The target is a bacterial response regulatory domain-containing protein.

Target sequence: MSVVLIVEDNDKNMKLARDVLQAKGYSTLEAVTGEDGVRIAKEQCPDLVLMDIQLPGISGIDALKALRSDAQTAKIPVAALTASVTPTDRSQIAAAGFDAFLSKPINLKEFLETVKRLTEGERA

Starting binder sequence: MSKFKKMLRELLRKLDEEKLEIFLDNVYTYFEETDDEEELRENIAILLKVYVGDDADEFLEVAKKDPNPLKLFKEVFEEWKEKLKKRR

Predicted structure:
């Protein structure tokens, strides 16, 4: 059973992601700040992190950098969630090293396809 | 009353109040923020399947054949949103 960590500060967005993933057989972990997301990822080693870019405290980009800097979490796939993307934002997200990018409101088909790809992975 | 609306109301009755509120809040966000009608229909269909489960399957086949399913979705969802307001 694949475990997905959801890092999201908005209660509605968190509940949607949780309910959709659990309905598809994923187990979920939840964090509402980037700092807690990094801590839980280190403690629980999820198979995927869904990371909101705009978070209270450190940003999703800073949280990704923290995950990549620690050997325990550096290889965990991380998908970015973002509400709006200018061309500059997309360049920054790509340069930061996210494994996928999903816009909000979440396109549920694309979301589920991306989660499946990253959790089942080219690793197998 | 069309078969579409009758079936949809029956599915919504299966949801407890908490799940119904989450479902309707997200559906209305999609109506407000999704410009592509095909994407909107797909999001609504996935949400129904997530919250209702396999019981949604027969209805989703009916919805695919309807020429204007988004209008009918909105009409039923508005009824349920008004019901929730009156209980408060």
């Amino acid at each position: 059973m694949s475990v997905v960590l959801i890092v999201e500060d908005n209660d509605k967005n968190m509940k949607l992601a949780r309910d959709v993933l659990q309905a598809k057989g994923y187990s979920t972990l939840e964090a509402v700040t980037g700092e807690d997301g990094v801590r839980i990822a280190k403690e629980q080693c999820p198979d995927l992190v869904l990371m909101d870019i705009q978070l209270p405290g450190i940003s999703g980009i800073d949280a990704l950098k923290a995950l990549r800097s620690d050997a325990q979490t550096a290889k965990i796939p991380v998908a970015a969630l973002t509400a709006s993307v200018t061309p500059t934002d997309r360049s920054q997200i790509a340069a930061a090293g996210f494994d996928a990018f999903l816009s909000k409101p979440i396109n549920l088909k694309e979301f589920l396809e991306t989660v499946k790809r990253l959790t089942e992975g080219e690793r197998a | 009353m069309s078969k579409f609306k009758k079936m949809l109301r029956e599915l919504l009755r299966k949801l407890d109040e908490e799940k119904l509120e989450i479902f309707l809040d997200n559906v209305y966000t999609y109506f407000e923020e999704t410009d592509d009608e095909e994407e909107l229909r797909e999001n609504i269909a996935i949400l129904l399947k997530v919250y209702v489960g396999d019981d949604a399957d027969e209805f989703l086949e009916v919805a695919k054949k309807d020429p204007n399913p988004l209008k009918l979705f909105k009409e039923v969802f508005e009824e349920w949103k008004e019901k929730l307001k009156k209980r408060r």

Every structure and every effect on binding described here comes from computation, and none has been measured in an experiment.

What does K6R do in the binder's first helix? The variant ranks about level with the starting design. Neither lysine nor arginine makes a lasting contact with the target from this position, and the swap keeps the positive charge. The starting design remains the parent, the best design so far and the one on which the next variant is built.

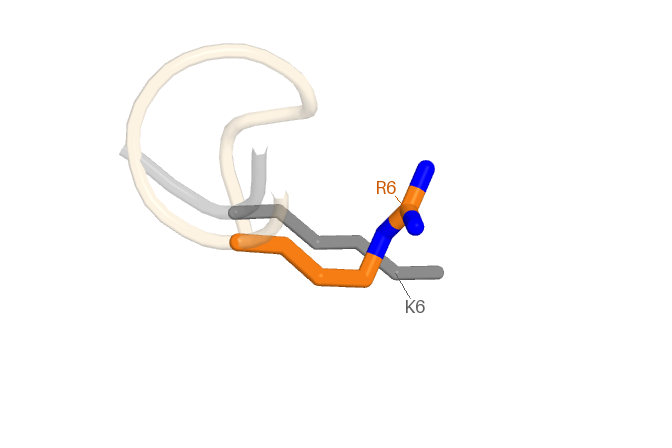
K6R, with no target residue near enough to draw; close-ups show the old side chain in gray, the new one in orange and any target residues in blue. In every panel, a dashed line is a polar contact in that particular model; the description keeps to bonds found in a majority of the models.

How does the binder's third helix take Y51L? This mutation is predicted to impair binding severely. In the parent, Tyr51 lies against the target's Asp19 and forms a hydrogen bond with it. Leucine is shorter and has no hydroxyl to offer a carboxylate, so the loss of that pairing is a plausible cause. The variant cannot be placed on the target with confidence, however, which leaves no new contacts to inspect and no way to separate the value of the hydroxyl from that of the ring. Tyr51 stays.

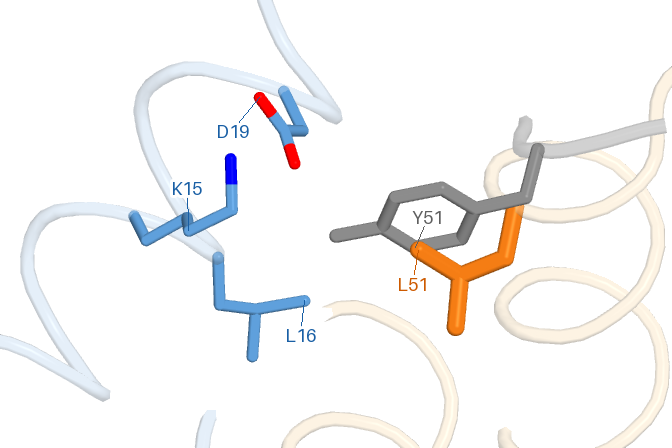
Y51L beside the target's Lys15, Leu16 and Asp19.

What comes of combining N26V/E33Q/E38K? The modelled interface is about as good as before. On the binder's second helix, Val26 rests against the target's Leu16 as Asn26 does, and Gln33 takes over Glu33's contact with the target's Pro105. Position 38, in the third helix, stays out of the interface with either charge. Elsewhere, the binder's Glu18 comes to touch the target's Lys15, and its Glu21 forms a salt bridge with the target's Lys12. These additions bring no net gain, and none of the mutations is kept.

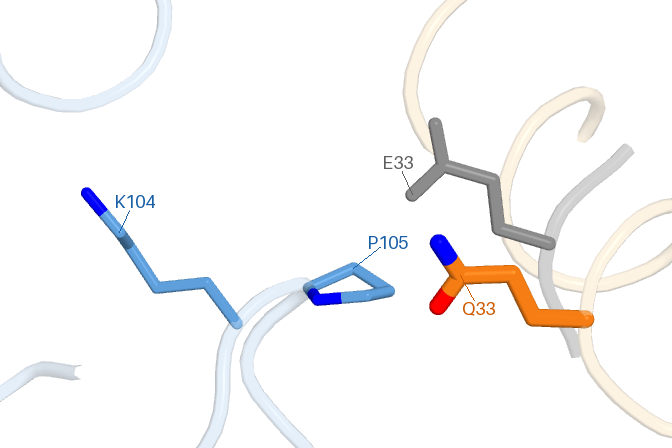
E33Q, one of this variant's mutations, near the target's Lys104 and Pro105.

What about a charge reversal in the first helix, E10K? Predicted binding is essentially unchanged. The binder's Glu10 has no regular partner on the target, and Lys10 finds none either, so the charge at this spot appears to matter little. The parent keeps its glutamate.

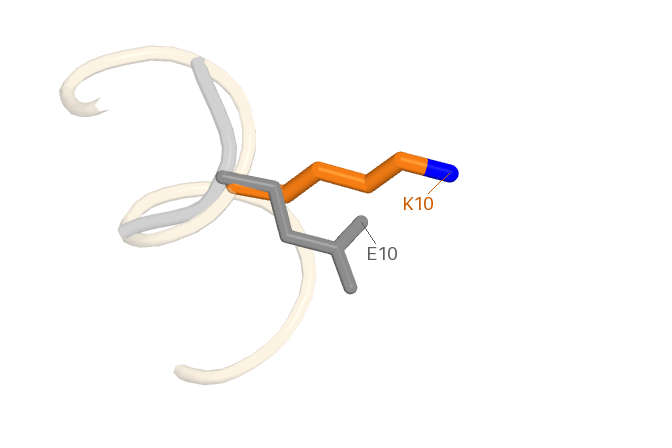
E10K, with no target residue close enough to appear.

What happens with T34V, in the loop after the binder's second helix? The mutation is predicted to strengthen binding. Thr34 makes no consistent contact with the target, while Val34 just grazes the target's Pro105. Valine has much the same shape as threonine, with a methyl in place of the hydroxyl, and that may suit the edge of a nonpolar proline ring. So faint a contact hardly explains the gain by itself, though. The variant becomes the new parent.

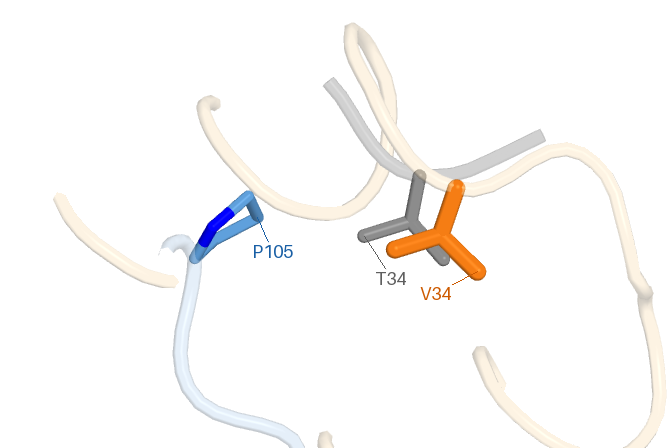
T34V next to the target's Pro105.

How does I22F fare in the second helix? The modelled interface improves. The binder's Ile22 touches only the target's Lys15, whereas Phe22 spreads across Lys12, Lys15 and Leu16 on the same target helix. Lysine is charged at its tip, but the carbon chain leading there is greasy, and together with a leucine such chains can make a good bed for an aromatic ring. Fuller coverage of this patch is the likely source of the gain, and Phe22 is carried forward.

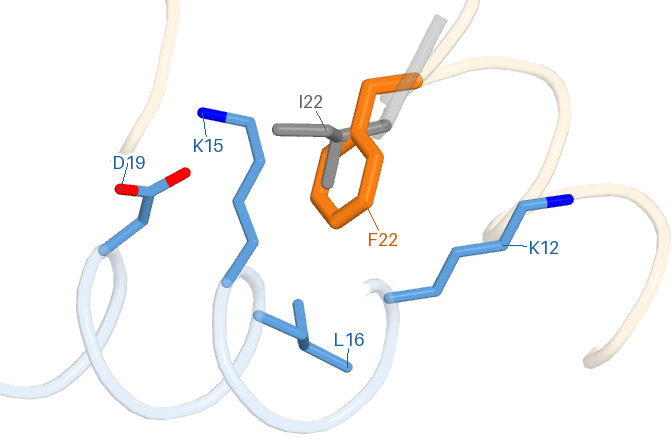
I22F among the target's Lys12, Lys15, Leu16 and Asp19.

What does E33Q do on its own? It leaves the ranking about where it is. The binder's Glu33 and its replacement both lean on the target's Pro105. They are nearly identical in size and differ mainly in charge, which suggests that the contact depends on the body of the side chain more than on its tip. The parent is unchanged.

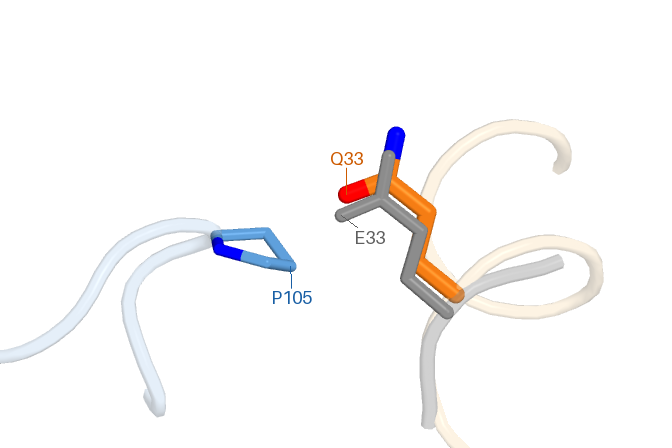
E33Q alongside the target's Pro105.

And K86A, near the end of the binder's fifth helix? No real change in binding is predicted. Lys86 does not engage the target, so trimming it to alanine removes nothing from the interface and adds nothing to it. The mutation is set aside.

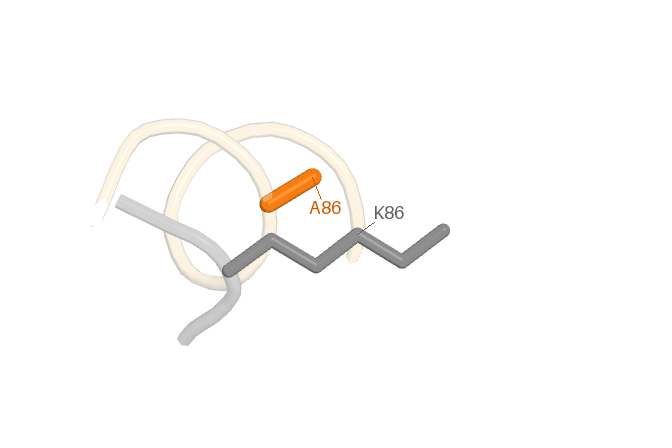
K86A, with no target residue within drawing distance.

What is the effect of N26V/Y28E/A45M? This variant ranks higher than the parent. The binder's Val26 keeps the contact that Asn26 has with the target's Leu16, now pairing one nonpolar side chain with another. Positions 28 and 45, in the second and third helices, have no stable contact with the target before or after. Nearby, the binder's Asn43 now nestles against the target's Leu108, in addition to hydrogen bonding with its backbone.

It is tempting to credit the valine, but N26V also belongs to the earlier combination that makes no difference, on a different parent, and nothing here isolates it. The other mutations could act indirectly through the binder's own structure. The gain belongs to the set, and all three pass into the new parent.

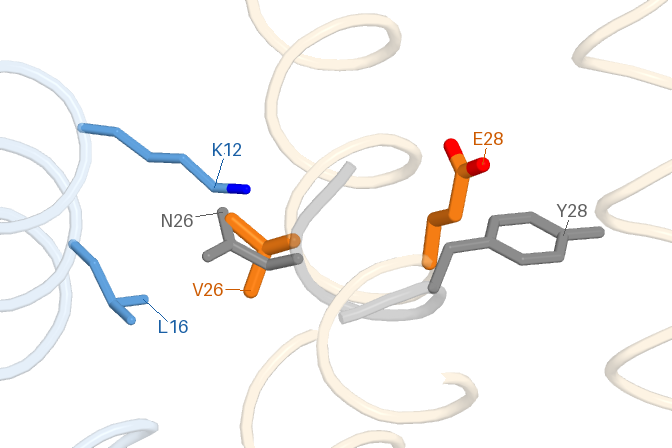
N26V and Y28E, shown with the target's Lys12 and Leu16.

What happens when the ring at position 22 grows, with F22W? The variant and the parent rank about equally. The binder's Trp22 covers the target's Lys12, Lys15 and Leu16 just as Phe22 does, and adds a hydrogen bond to the target's Asp19. The binder's Tyr30 also picks up a contact with Leu16. Phenylalanine may already capture most of what this patch offers, and a new hydrogen bond can be worth little when its partners must give up water to form it. Phe22 remains.

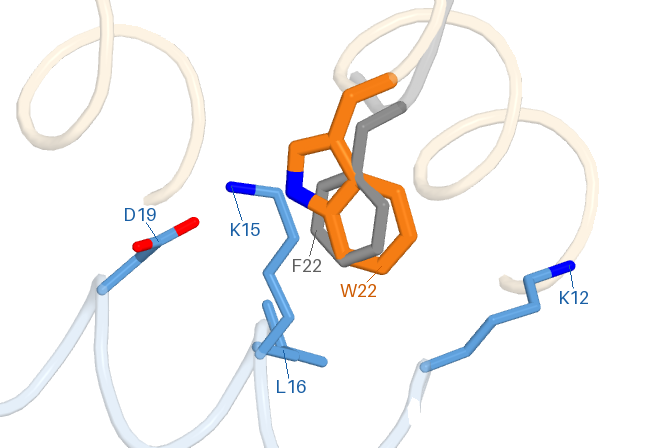
F22W with the target's Lys12, Lys15, Leu16 and Asp19.

How does L60I play out in the binder's fourth helix? The modelled interface neither improves nor deteriorates appreciably. Leucine and isoleucine are nonpolar isomers, and neither holds a contact with the target from here. The parent retains Leu60.

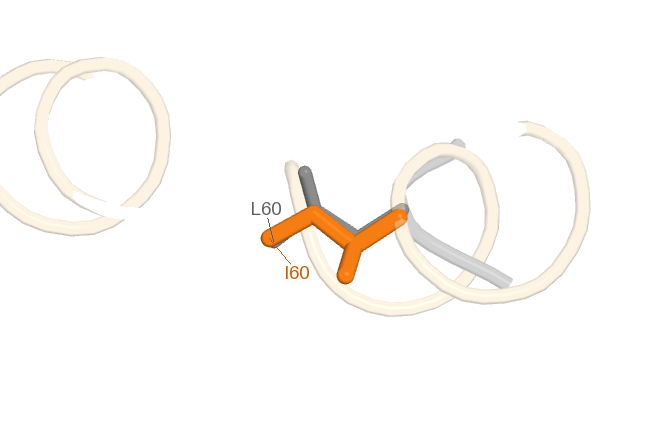
L60I, with no target residue nearby to show.

What follows from T29D/F31I/F77H? Together, these mutations are predicted to weaken binding. The binder's Thr29, which lies against the target's Pro105 in the starting design, hydrogen bonds to the target's Lys12 in the current parent, and Asp29 turns that link into a salt bridge. Positions 31 and 77, in the second and fifth helices, are out of contact with the target in both designs. The contacts therefore do not explain the decline. Replacing two large aromatic side chains might disturb the packing that holds the binder's helices in place, but this variant alone cannot assign the blame. It is dropped.

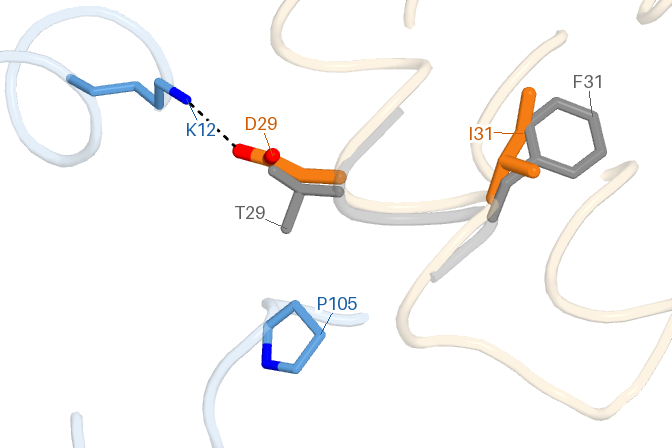
T29D and F31I, drawn with the target's Lys12 and Pro105.

What does T29D do by itself? Predicted binding stays about the same. The binder's Asp29 again forms a salt bridge with the target's Lys12 in place of threonine's hydrogen bond. That lysine already pairs with the binder's Asp25, so another acid may have little to add. The result also suggests that the previous decline involves F31I, F77H or both, possibly in combination with the aspartate. Thr29 is retained.

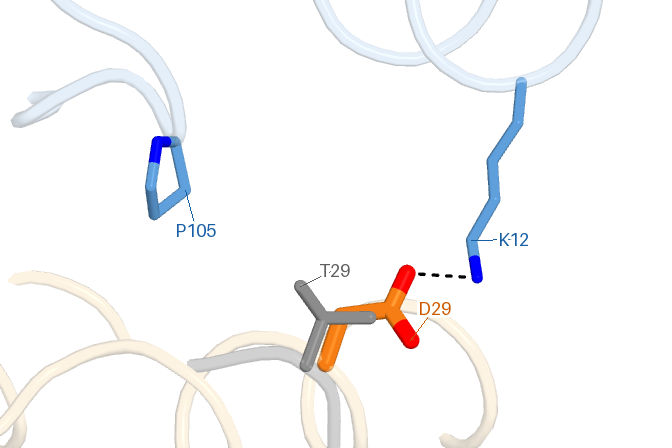
T29D near the target's Lys12 and Pro105.

How does E33Q behave on the current parent? Once again, the ranking hardly moves. Glutamine preserves the contact with the target's Pro105, as it does in the earlier backgrounds, supporting the view that the binder needs no negative charge at this position. With nothing gained, Glu33 stays.

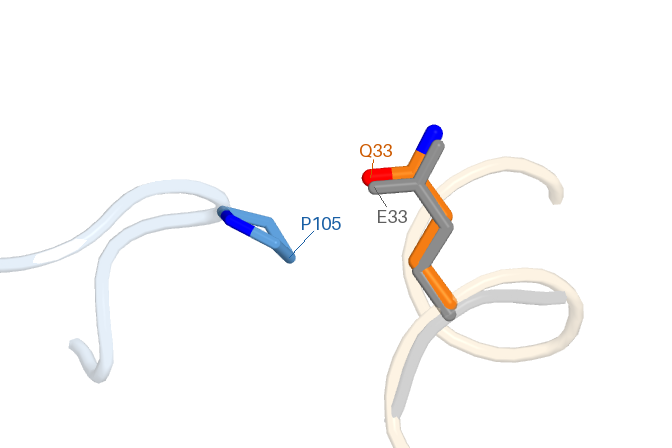
E33Q beside the target's Pro105.

What if an acid in the third helix is shortened, with E42D? The variant ranks roughly alongside the parent. The binder's Glu42 forms a salt bridge with the target's Lys109, while Asp42, one carbon shorter, only brushes that lysine. The bridge is lost at no evident cost, so it probably contributes little, as is common for charge pairs exposed to water. The parent carries on with Glu42.

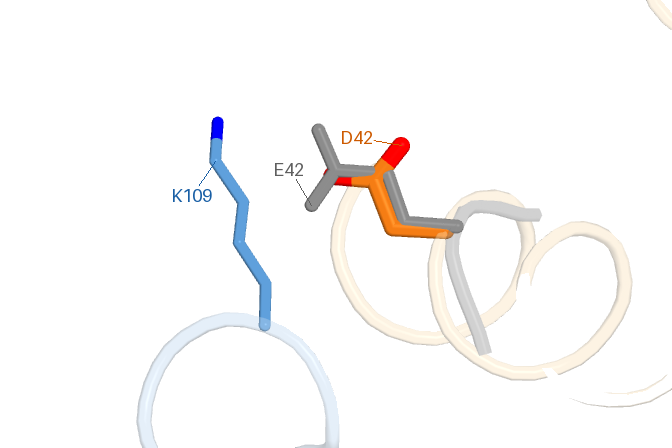
E42D next to the target's Lys109.

How does the interface respond to V50R? Binding is predicted to weaken sharply. The binder's Val50, in the third helix, sits against the target's Asp19, Val20 and Ala23, a largely nonpolar spot that fits a compact side chain. Arginine could in principle pair with Asp19, but it is far longer and carries a charge that is costly to bury. Crowding and charge burial are likely explanations, though both remain inferences because the variant yields no reliable bound arrangement. Val50 is kept.

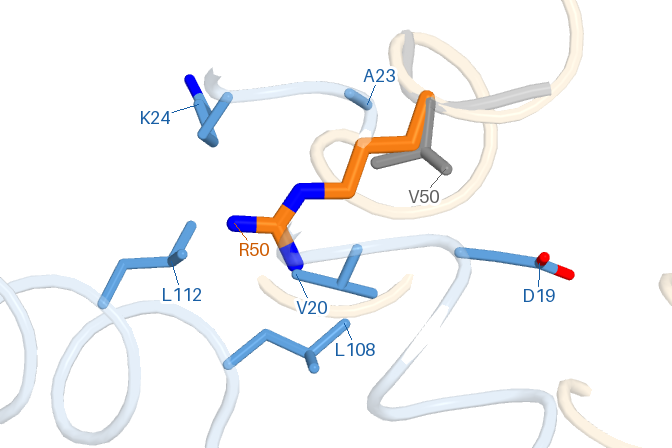
V50R laid onto the parent's pose, with the target's Asp19, Val20, Ala23, Lys24, Leu108 and Leu112.

What does N43M do in the same helix? The modelled interface deteriorates. The binder's Asn43 hydrogen bonds to the backbone of the target's Leu108 and lies against that residue. Methionine loses both interactions and touches the target's Asn107 instead, while the binder's Glu39 loses its own contact with Asn107. A backbone polar group needs a polar partner at the right distance, which a short amide can supply and methionine is poorly suited to provide. That mismatch probably accounts for the decline, and Asn43 stays.

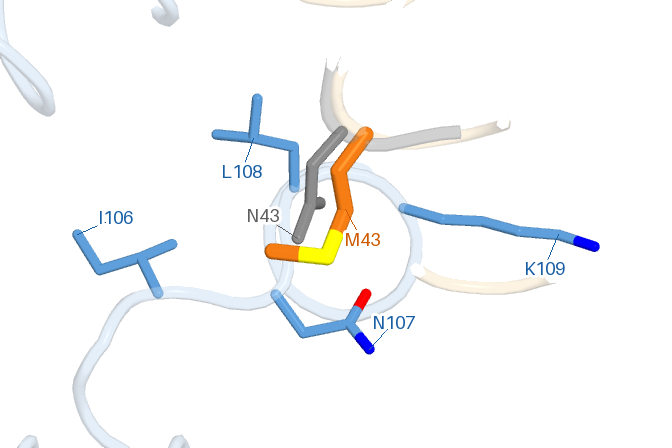
N43M with the target's Ile106, Asn107, Leu108 and Lys109.

The best design overall carries I22F/N26V/Y28E/T34V/A45M. It ranks far higher than the starting design, and its interface is predicted with confidence.

Final binder sequence: MSKFKKMLRELLRKLDEEKLEFFLDVVETYFEEVDDEEELRENIMILLKVYVGDDADEFLEVAKKDPNPLKLFKEVFEEWKEKLKKRR

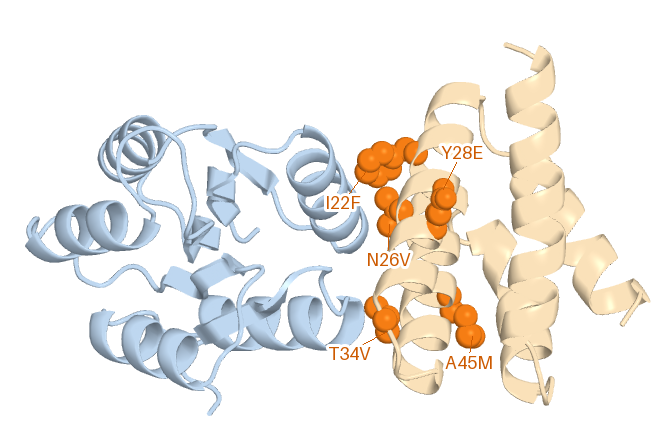
The whole final complex, with the target in pale blue, the binder in pale orange and the side chains that differ from the start as orange spheres.

The predictions favor a binder whose second and third helices cover the target's helical face from Lys12 to Ala23 and the neighboring stretch from Pro105 to Lys109. On the first surface, they favor an aromatic ring at binder position 22 over Lys12, Lys15 and Leu16, with phenylalanine sufficient, along with a compact nonpolar residue at 50 and a tyrosine at 51 to hydrogen bond with Asp19. Val26 against Leu16 fits too, although its benefit appears only together with Glu28 and Met45.

On the second surface, they favor a short polar residue, Asn43, for the backbone of the target's Leu108, and valine over threonine at 34 beside Pro105. The binder's Tyr30 bonds to the backbone of Ile106 and joins Ile46 and Leu47 around Leu108. These three positions and Asp25 hold their contacts from start to finish, but are never varied.

Charge at binder positions 29, 33 and 42 looks negotiable, and extra salt bridges bring no clear predicted gain. The changes to avoid are arginine at 50, leucine at 51, methionine at 43 and, more tentatively, replacing both Phe31 and Phe77, even though neither touches the target.